# Nanobody substitutions against a Spiroplasma NifU domain protein

A phenylalanine on a β-strand marks this site on the Spiroplasma NIF system FeS cluster assembly NifU C-terminal domain-containing protein. Around it lie other aromatic side chains, valines and several charged residues. Every structure and effect on binding described here comes from computation rather than experiment.

Target sequence: MNSIELLESLKELLSDLVPKDCKYFLDFKFEDNESIQFVLVTFDASVSLFVNNSNTGILNHILPILNSRISKFKKEIVIDIEVFENYGK

Starting nanobody (VHH): EVQLVESGGGLVQAGESLRLSCAASGSTSDIIIMGWYRQPPGKQREGVAAINIDDQTLYAESVKGRFAISKANAKNTVYLQMNSLRPEDTAVYYCKVLGSRASYWGQGTQVTVSS

Predicted complex (target, then binder):
Amino acid sequence: MNSIELLESLKELLSDLVPKDCKYFLDFKFEDNESIQFVLVTFDASVSLFVNNSNTGILNHILPILNSRISKFKKEIVIDIEVFENYGK
Amino acid sequence: EVQLVESGGGLVQAGESLRLSCAASGSTSDIIIMGWYRQPPGKQREGVAAINIDDQTLYAESVKGRFAISKANAKNTVYLQMNSLRPEDTAVYYCKVLGSRASYWGQGTQVTVSS
Repeated sequence: MNSIELLESLKELLSDLVPKDCKYFLDFKFEDNESIQFVLVTFDASVSLFVNNSNTGILNHILPILNSRISKFKKEIVIDIEVFENYGK
Repeated sequence: EVQLVESGGGLVQAGESLRLSCAASGSTSDIIIMGWYRQPPGKQREGVAAINIDDQTLYAESVKGRFAISKANAKNTVYLQMNSLRPEDTAVYYCKVLGSRASYWGQGTQVTVSS
């Protein structure tokens, strides 16, 4: 599975897990010898839905599962969160 | 390295429109997301609008329905059409580009909306 196919699979997975009223992007950044890197852009108020200290965020759950399949990808899958701040909430 | 040149700022009256442009040059093949932030006087910089490679868009709630982001891929240029401007839209507007390995900021362009 190449990085483009992985991106589309991640988009489908997130579309099933993320509430419809939560706005975000998911995009491919780059691939090197050790990792496949993506960026997720969302609002500050929504960040905890994806990652939080209680390990209940969507990415807290899915990334360990994806990375347990390291032989399939042979690389670490990384999703960086970019916060698009939303003042006036 | 990516260089960003912003233009289109200025002084307008409330209810008028402006169009900001941000032209990217240099190593532009790695651009993933282009967007606009603003810093109102005495306040923190805040996100305004962003557009990605698939033309998906995000807008701050305060500008939704009034501002429109777009891009011209052949020119590596992002635009912000600002309609129905209000005094609270007064800020320095910054172009931001997220590349695959680094982010880049423009120098900023002043937008002043008088009542």

Numbering is sequential along each chain, not an antibody scheme. Each design adds substitutions to the parent sequence, meaning the best nanobody so far.

## The aromatic patch and neighboring strands

The first design combines Leu58Ala in CDR2 with Leu98Trp in CDR3. Leu58 rests against target Lys23, Phe25, Val41, Phe43 and Phe84, while Leu98 meets target Val39. The predicted effect is strongly negative, and the parent stays. No reliable binding arrangement emerges. Alanine could leave a hydrophobic cavity and tryptophan could crowd the strand, but their effects cannot be separated.

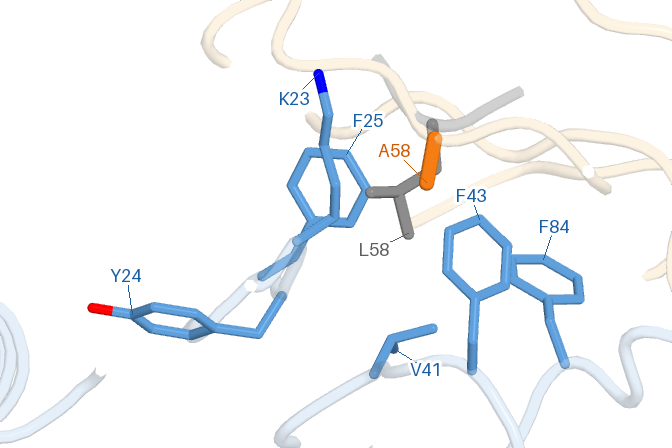
Leu58Ala near target Phe25, Val41, Phe43 and Phe84, with the old side chain gray, the new one orange and target residues blue. Dashes in these pictures mark polar contacts in a single prediction; the description keeps to bonds found in a majority of the models.

Ile33Thr changes a CDR1 residue lying against target Phe25, and Ser103Thr a CDR3 residue with no persistent target contact. The pair is computed to be favorable and becomes the parent sequence. Thr33 still meets Phe25, Thr103 stays clear of the target, and binder Ser100 loses its packing against target Phe30. These contacts do not explain the gain.

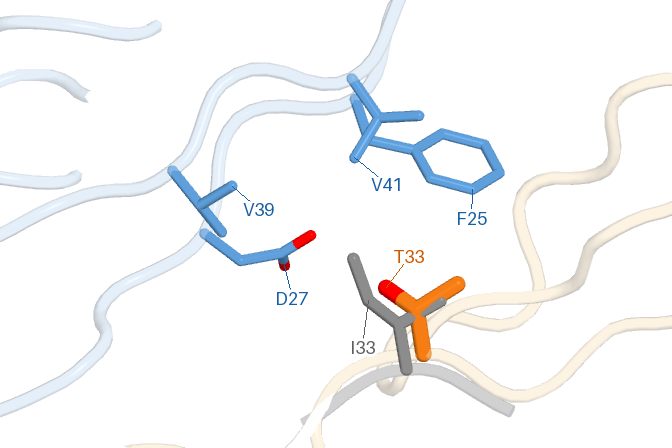
Ile33Thr beside target Phe25, Asp27, Val39 and Val41.

In CDR3, Leu98Met replaces the partner of target Val39, and Ser100Leu a serine grazing target Lys29 and Phe30. Predicted affinity decreases sharply, so neither is kept. The complex cannot be modelled with confidence. Both designs that replace Leu98 end this way, suggesting that its shape matters, though each carries a second substitution.

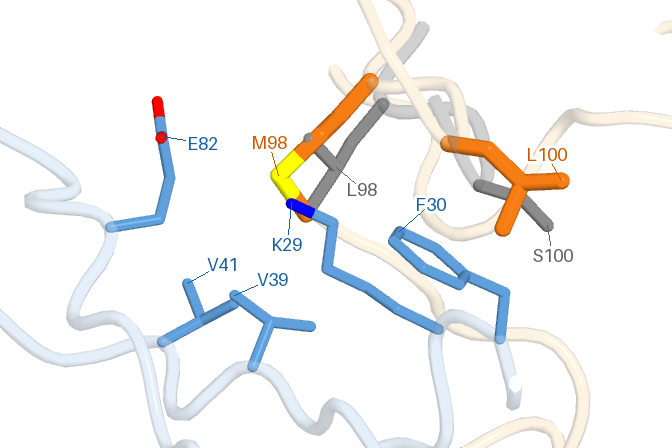
Leu98Met and Ser100Leu near target Lys29, Phe30, Val39 and Val41.

Leu58Met comes alone, at a leucine that in this parent contacts target Lys23, Phe25, Phe43 and Phe84. It is expected to enhance affinity and is carried forward. Methionine keeps those partners and also reaches target Tyr24 and Val41. Its longer, flexible chain probably fills the patch better, and its polarizable sulfur suits aromatic neighbors.

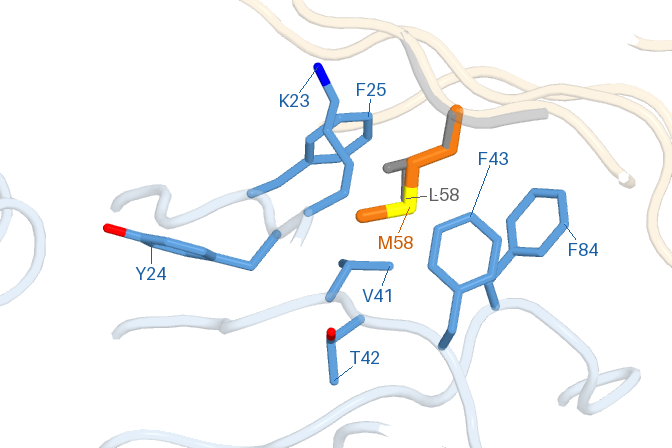
Leu58Met among target Lys23, Tyr24, Phe25, Val41, Phe43 and Phe84.

## CDR3 beside target Lys29 and Phe30

Ser100Asn alters a residue now resting against target Lys29, while Thr103Val alters one without a stable partner. Predicted affinity is essentially unchanged, and the parent stands. Asn100 keeps the Lys29 contact and Val103 gains none, consistent with a tolerant edge of the interface.

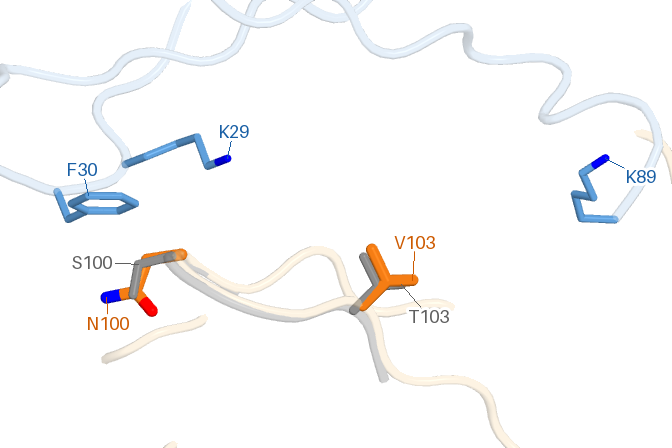
Ser100Asn and Thr103Val with target Lys29, Phe30 and Lys89.

Ser100Met is paired with Arg101Asn, where the serine meets target Lys29 and the arginine lies against target Phe30. This design is computed to be unfavorable and is dropped. Met100 contacts Phe30 instead of Lys29, and Asn101 only brushes the ring. Arginine's long chain and flat, charged tip suit aromatic rings, so its loss may contribute.

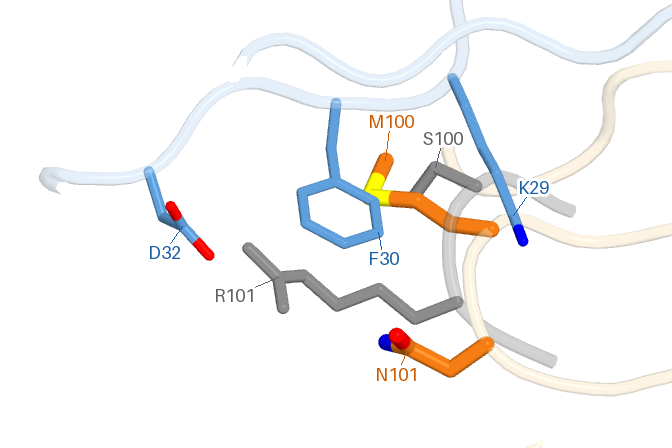
Ser100Met and Arg101Asn near target Lys29, Phe30 and Asp32.

## CDR2 and its neighbors along the strand face

Gln56Leu changes a CDR2 neighbor of target Phe25, while Met58Leu removes the methionine spanning the aromatic patch. Predicted affinity decreases, leaving the parent in place. Leu56 still touches Phe25, but Leu58 misses target Tyr24 and Val41. Reversing the earlier methionine gain could account for the decline.

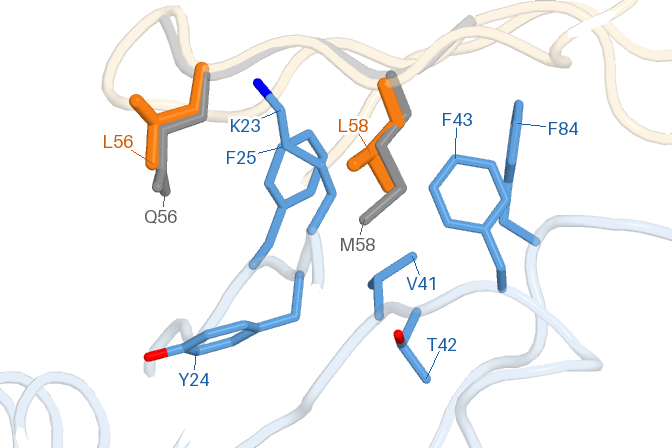
Gln56Leu and Met58Leu near target Tyr24, Phe25, Val41, Phe43 and Phe84.

Next, Ile51Phe enlarges a CDR2 residue that skims target Phe25, together with Ser100Asn beside target Lys29. The predicted effect is negative, and both are discarded. Phe51 remains marginal and Asn100 keeps its contact, but binder Ala50 loses Phe25. Since Asn100 appeared tolerated earlier, the bulky ring may be disturbing CDR2.

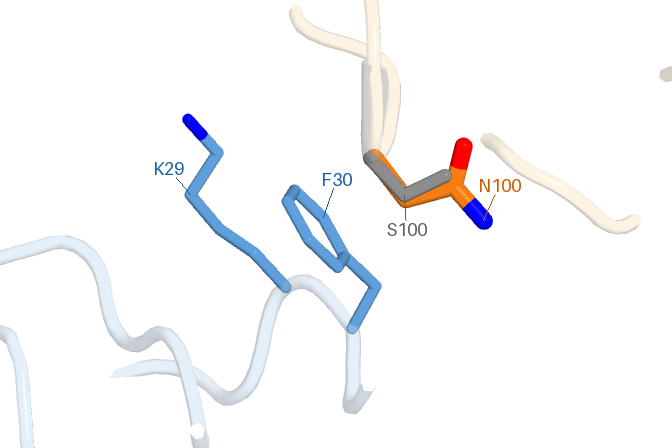
Ser100Asn beside target Lys29 and Phe30.

Asp54Ser replaces a CDR2 aspartate that forms a salt bridge with target Lys11 but sits near the like charge of target Asp27. Met58Leu accompanies it in the aromatic patch. Together they are expected to reduce affinity and are not adopted. Ser54 hardly reaches Lys11, and Leu58 again misses target Tyr24 and Val41. The salt bridge's own value remains uncertain.

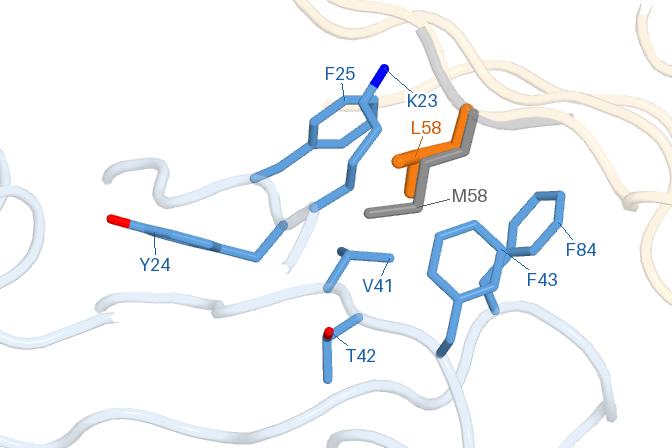
Met58Leu against target Tyr24, Phe25, Val41, Phe43 and Phe84.

Ile32Met changes the CDR1 residue lying across target Asp27 and Lys29, and Lys96Tyr a CDR3 residue just brushing target Asn86 and Gly88. The combination is computed to be unfavorable, so the parent remains. Met32 trades Asp27 for target Val39, while Tyr96 grazes target Glu82. In the binder framework, Tyr37 moves its hydrogen bond from the backbone of target Phe84 to that of Val83, and Gln44 meets target Tyr87. The interface may be settling into a poorer fit.

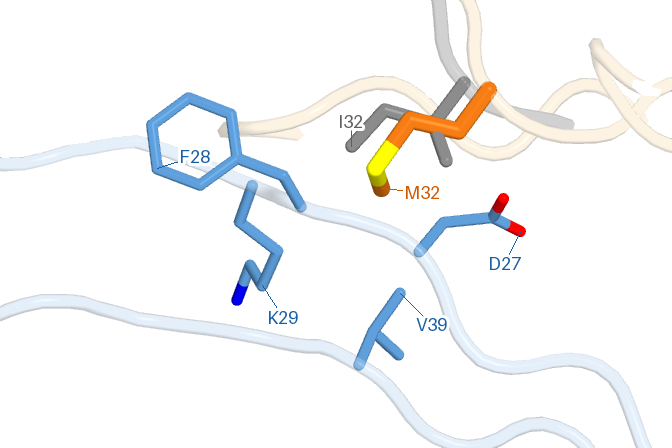
Ile32Met near target Asp27, Phe28, Lys29 and Val39.

Ile32Val shortens that same partner of target Asp27 and Lys29. With it, Asn52Tyr replaces a CDR2 residue that contacts target Phe25 and hydrogen-bonds to Asp27. Predicted affinity decreases greatly, and the design is set aside. No dependable complex is obtained. Tyrosine may be too large to take over asparagine's role, although valine could share responsibility.

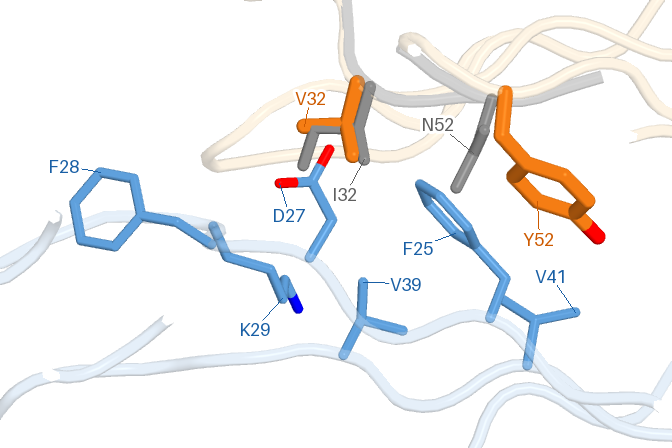
Ile32Val and Asn52Tyr around target Phe25, Asp27, Lys29 and Val39.

Met58Leu in the aromatic patch now joins Tyr59Ile, at a CDR2 residue only lightly touching target Phe43 and Phe84. The predicted effect is negative, and the parent is retained. Ile59 stays peripheral, while Leu58 holds target Val41 this time but not Tyr24. Reaching Tyr24 is thus methionine's most consistent distinction, and plausibly its advantage.

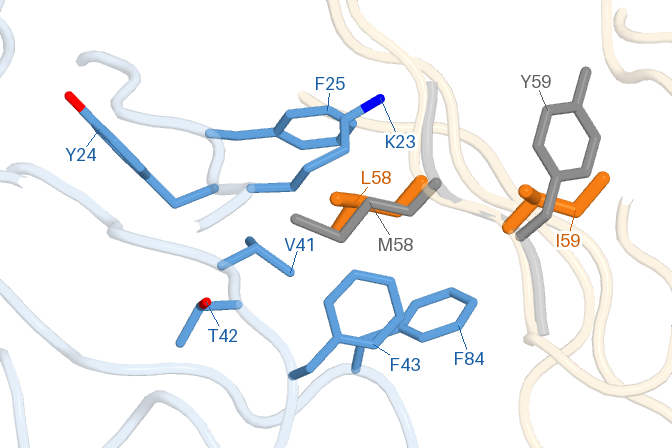
Met58Leu and Tyr59Ile near target Tyr24, Phe25, Phe43 and Phe84.

## Around target Phe84, Tyr87 and Phe25

Lys96Tyr appears alone, replacing the lysine that grazes target Asn86 and Gly88. Its predicted effect is neutral, so it is not kept. Tyr96 skims target Glu82. Binder Gln44 gains target Tyr87 and binder Gly47 a backbone hydrogen bond with target Glu85, while binder Tyr37 loses its bond to target Phe84. These changes may cancel, and the result points to Ile32Met as the likelier cost in the earlier pairing.

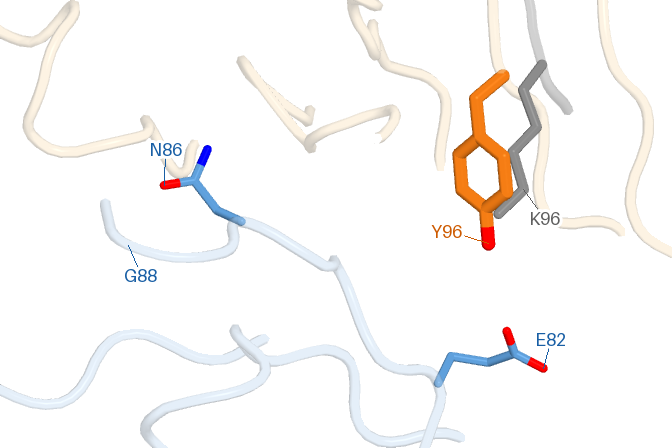
Lys96Tyr near target Glu82, Asn86 and Gly88.

Ala50Leu enlarges a CDR2 residue touching target Phe25 and Phe84, while Lys96Phe replaces the lysine near target Asn86 and Gly88. Predicted affinity increases, making this the new parent sequence. Leu50 keeps both rings and adds target Tyr87, Phe96 also meets Tyr87, and binder Ala60 gains Phe84. Greater burial of aromatic surface is a likely reason, though neither substitution is isolated.

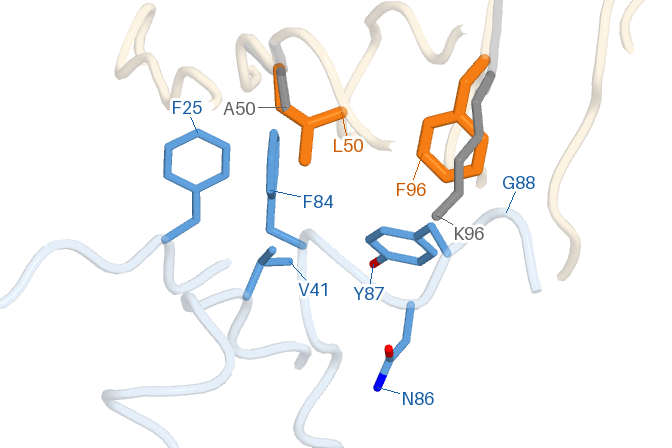
Ala50Leu and Lys96Phe around target Phe25, Phe84 and Tyr87.

Tyr59Gln revisits the residue at the fringe of target Phe43 and Phe84. Predicted affinity holds about level, and the parent stays. Gln59 is similarly marginal, and binder Ala60 loses its Phe84 contact. An aromatic side chain seems unnecessary here.

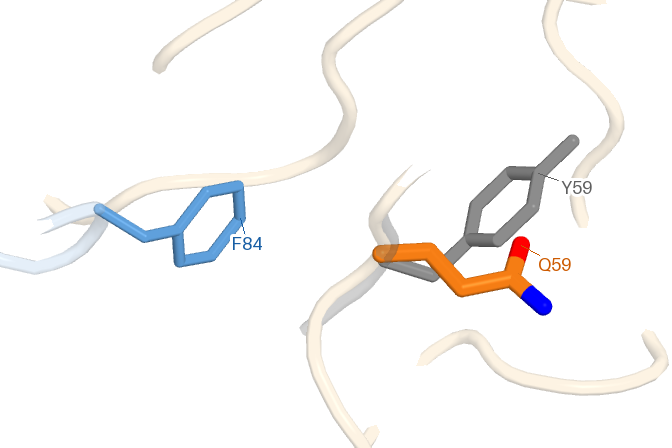
Tyr59Gln beside target Phe84.

Leu50Ile reshapes the side chain contacting target Phe25, Phe84 and Tyr87. It is computed to be neutral and is not adopted. Ile50 keeps both phenylalanines but misses Tyr87, and binder Ala60 loses Phe84. Neither lost contact therefore appears essential.

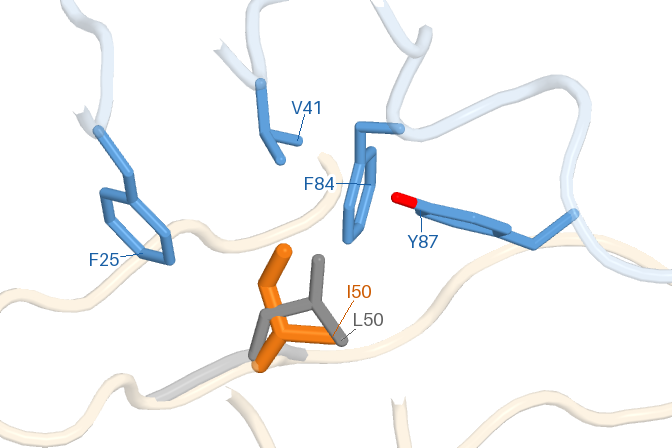
Leu50Ile among target Phe25, Val41, Phe84 and Tyr87.

Thr57Tyr changes a CDR2 residue whose backbone hydrogen-bonds to target Lys23. Little change in affinity is expected, and threonine remains. Tyr57 preserves the bond, as is reasonable for an interaction made by the main chain.

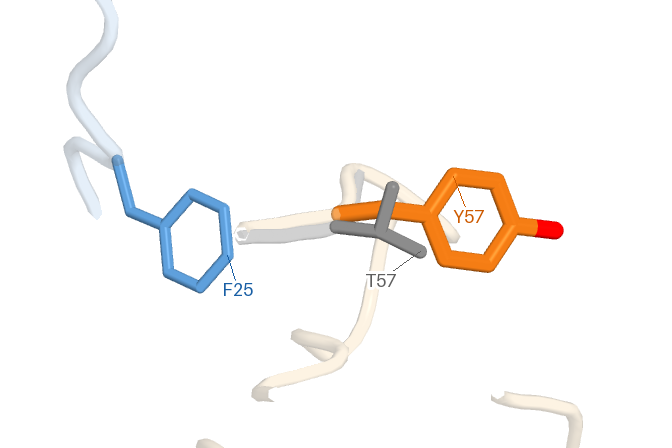
Thr57Tyr near target Phe25.

Leu50Phe replaces the leucine between target Phe25, Phe84 and Tyr87, while Asn52Asp changes the asparagine touching Phe25 and hydrogen-bonded to target Asp27. The pair is expected to reduce affinity and is not kept. Phe50 and binder Trp105 both lose Tyr87. Asp52 stays in place but gives up the hydrogen bond and brings a negative charge beside Asp27, so repulsion and crowding could both contribute.

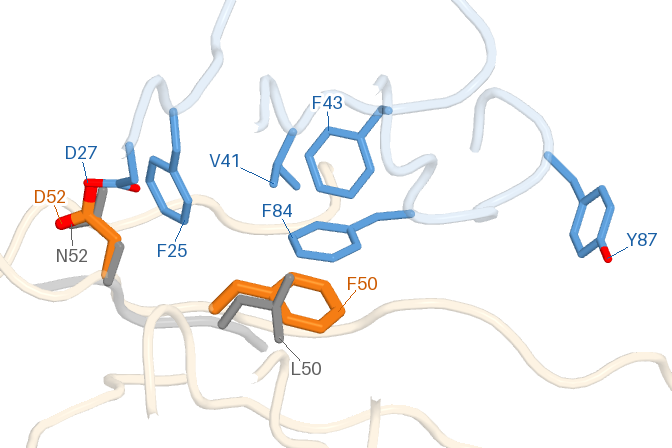
Leu50Phe and Asn52Asp near target Phe25, Asp27, Phe84 and Tyr87.

## The interface as a whole

The best design carries Ile33Thr, Ala50Leu, Leu58Met, Lys96Phe and Ser103Thr. Its interface is modelled with confidence, and its predicted affinity is far above that of the starting nanobody.

Final sequence: EVQLVESGGGLVQAGESLRLSCAASGSTSDIITMGWYRQPPGKQREGVALINIDDQTMYAESVKGRFAISKANAKNTVYLQMNSLRPEDTAVYYCFVLGSRATYWGQGTQVTVSS

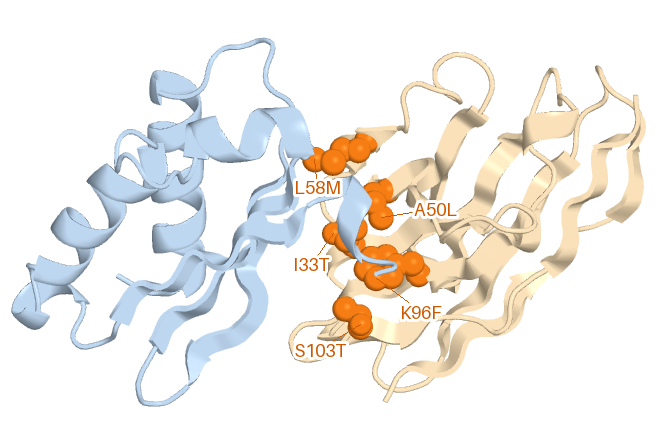
The final complex, with the target pale blue, the binder pale orange and side chains that differ from the start as orange spheres.

The predictions favor hydrophobic coverage of target Phe25, Phe84 and Tyr87. Methionine at binder position 58 has the clearest support, reaching across the patch to target Tyr24. Leucine or isoleucine suits position 50, paired with Phe96 against target Tyr87, where binder Tyr37, Leu98 and Trp105 also gather.

Along the strands, the predictions favor keeping binder Ile32 over target Asp27 and Lys29, Leu98 against target Val39, and Arg101 against target Phe30. Binder Asn52 provides a small, neutral hydrogen-bond donor for target Asp27, and binder Asp54 complements target Lys11. Support for these comes only from paired substitutions. Binder positions 57, 59 and 103 appear more permissive.

The computed results argue against alanine or leucine at binder position 58, aromatic bulk at positions 50 to 52, replacing Leu98, and further negative charge beside target Asp27.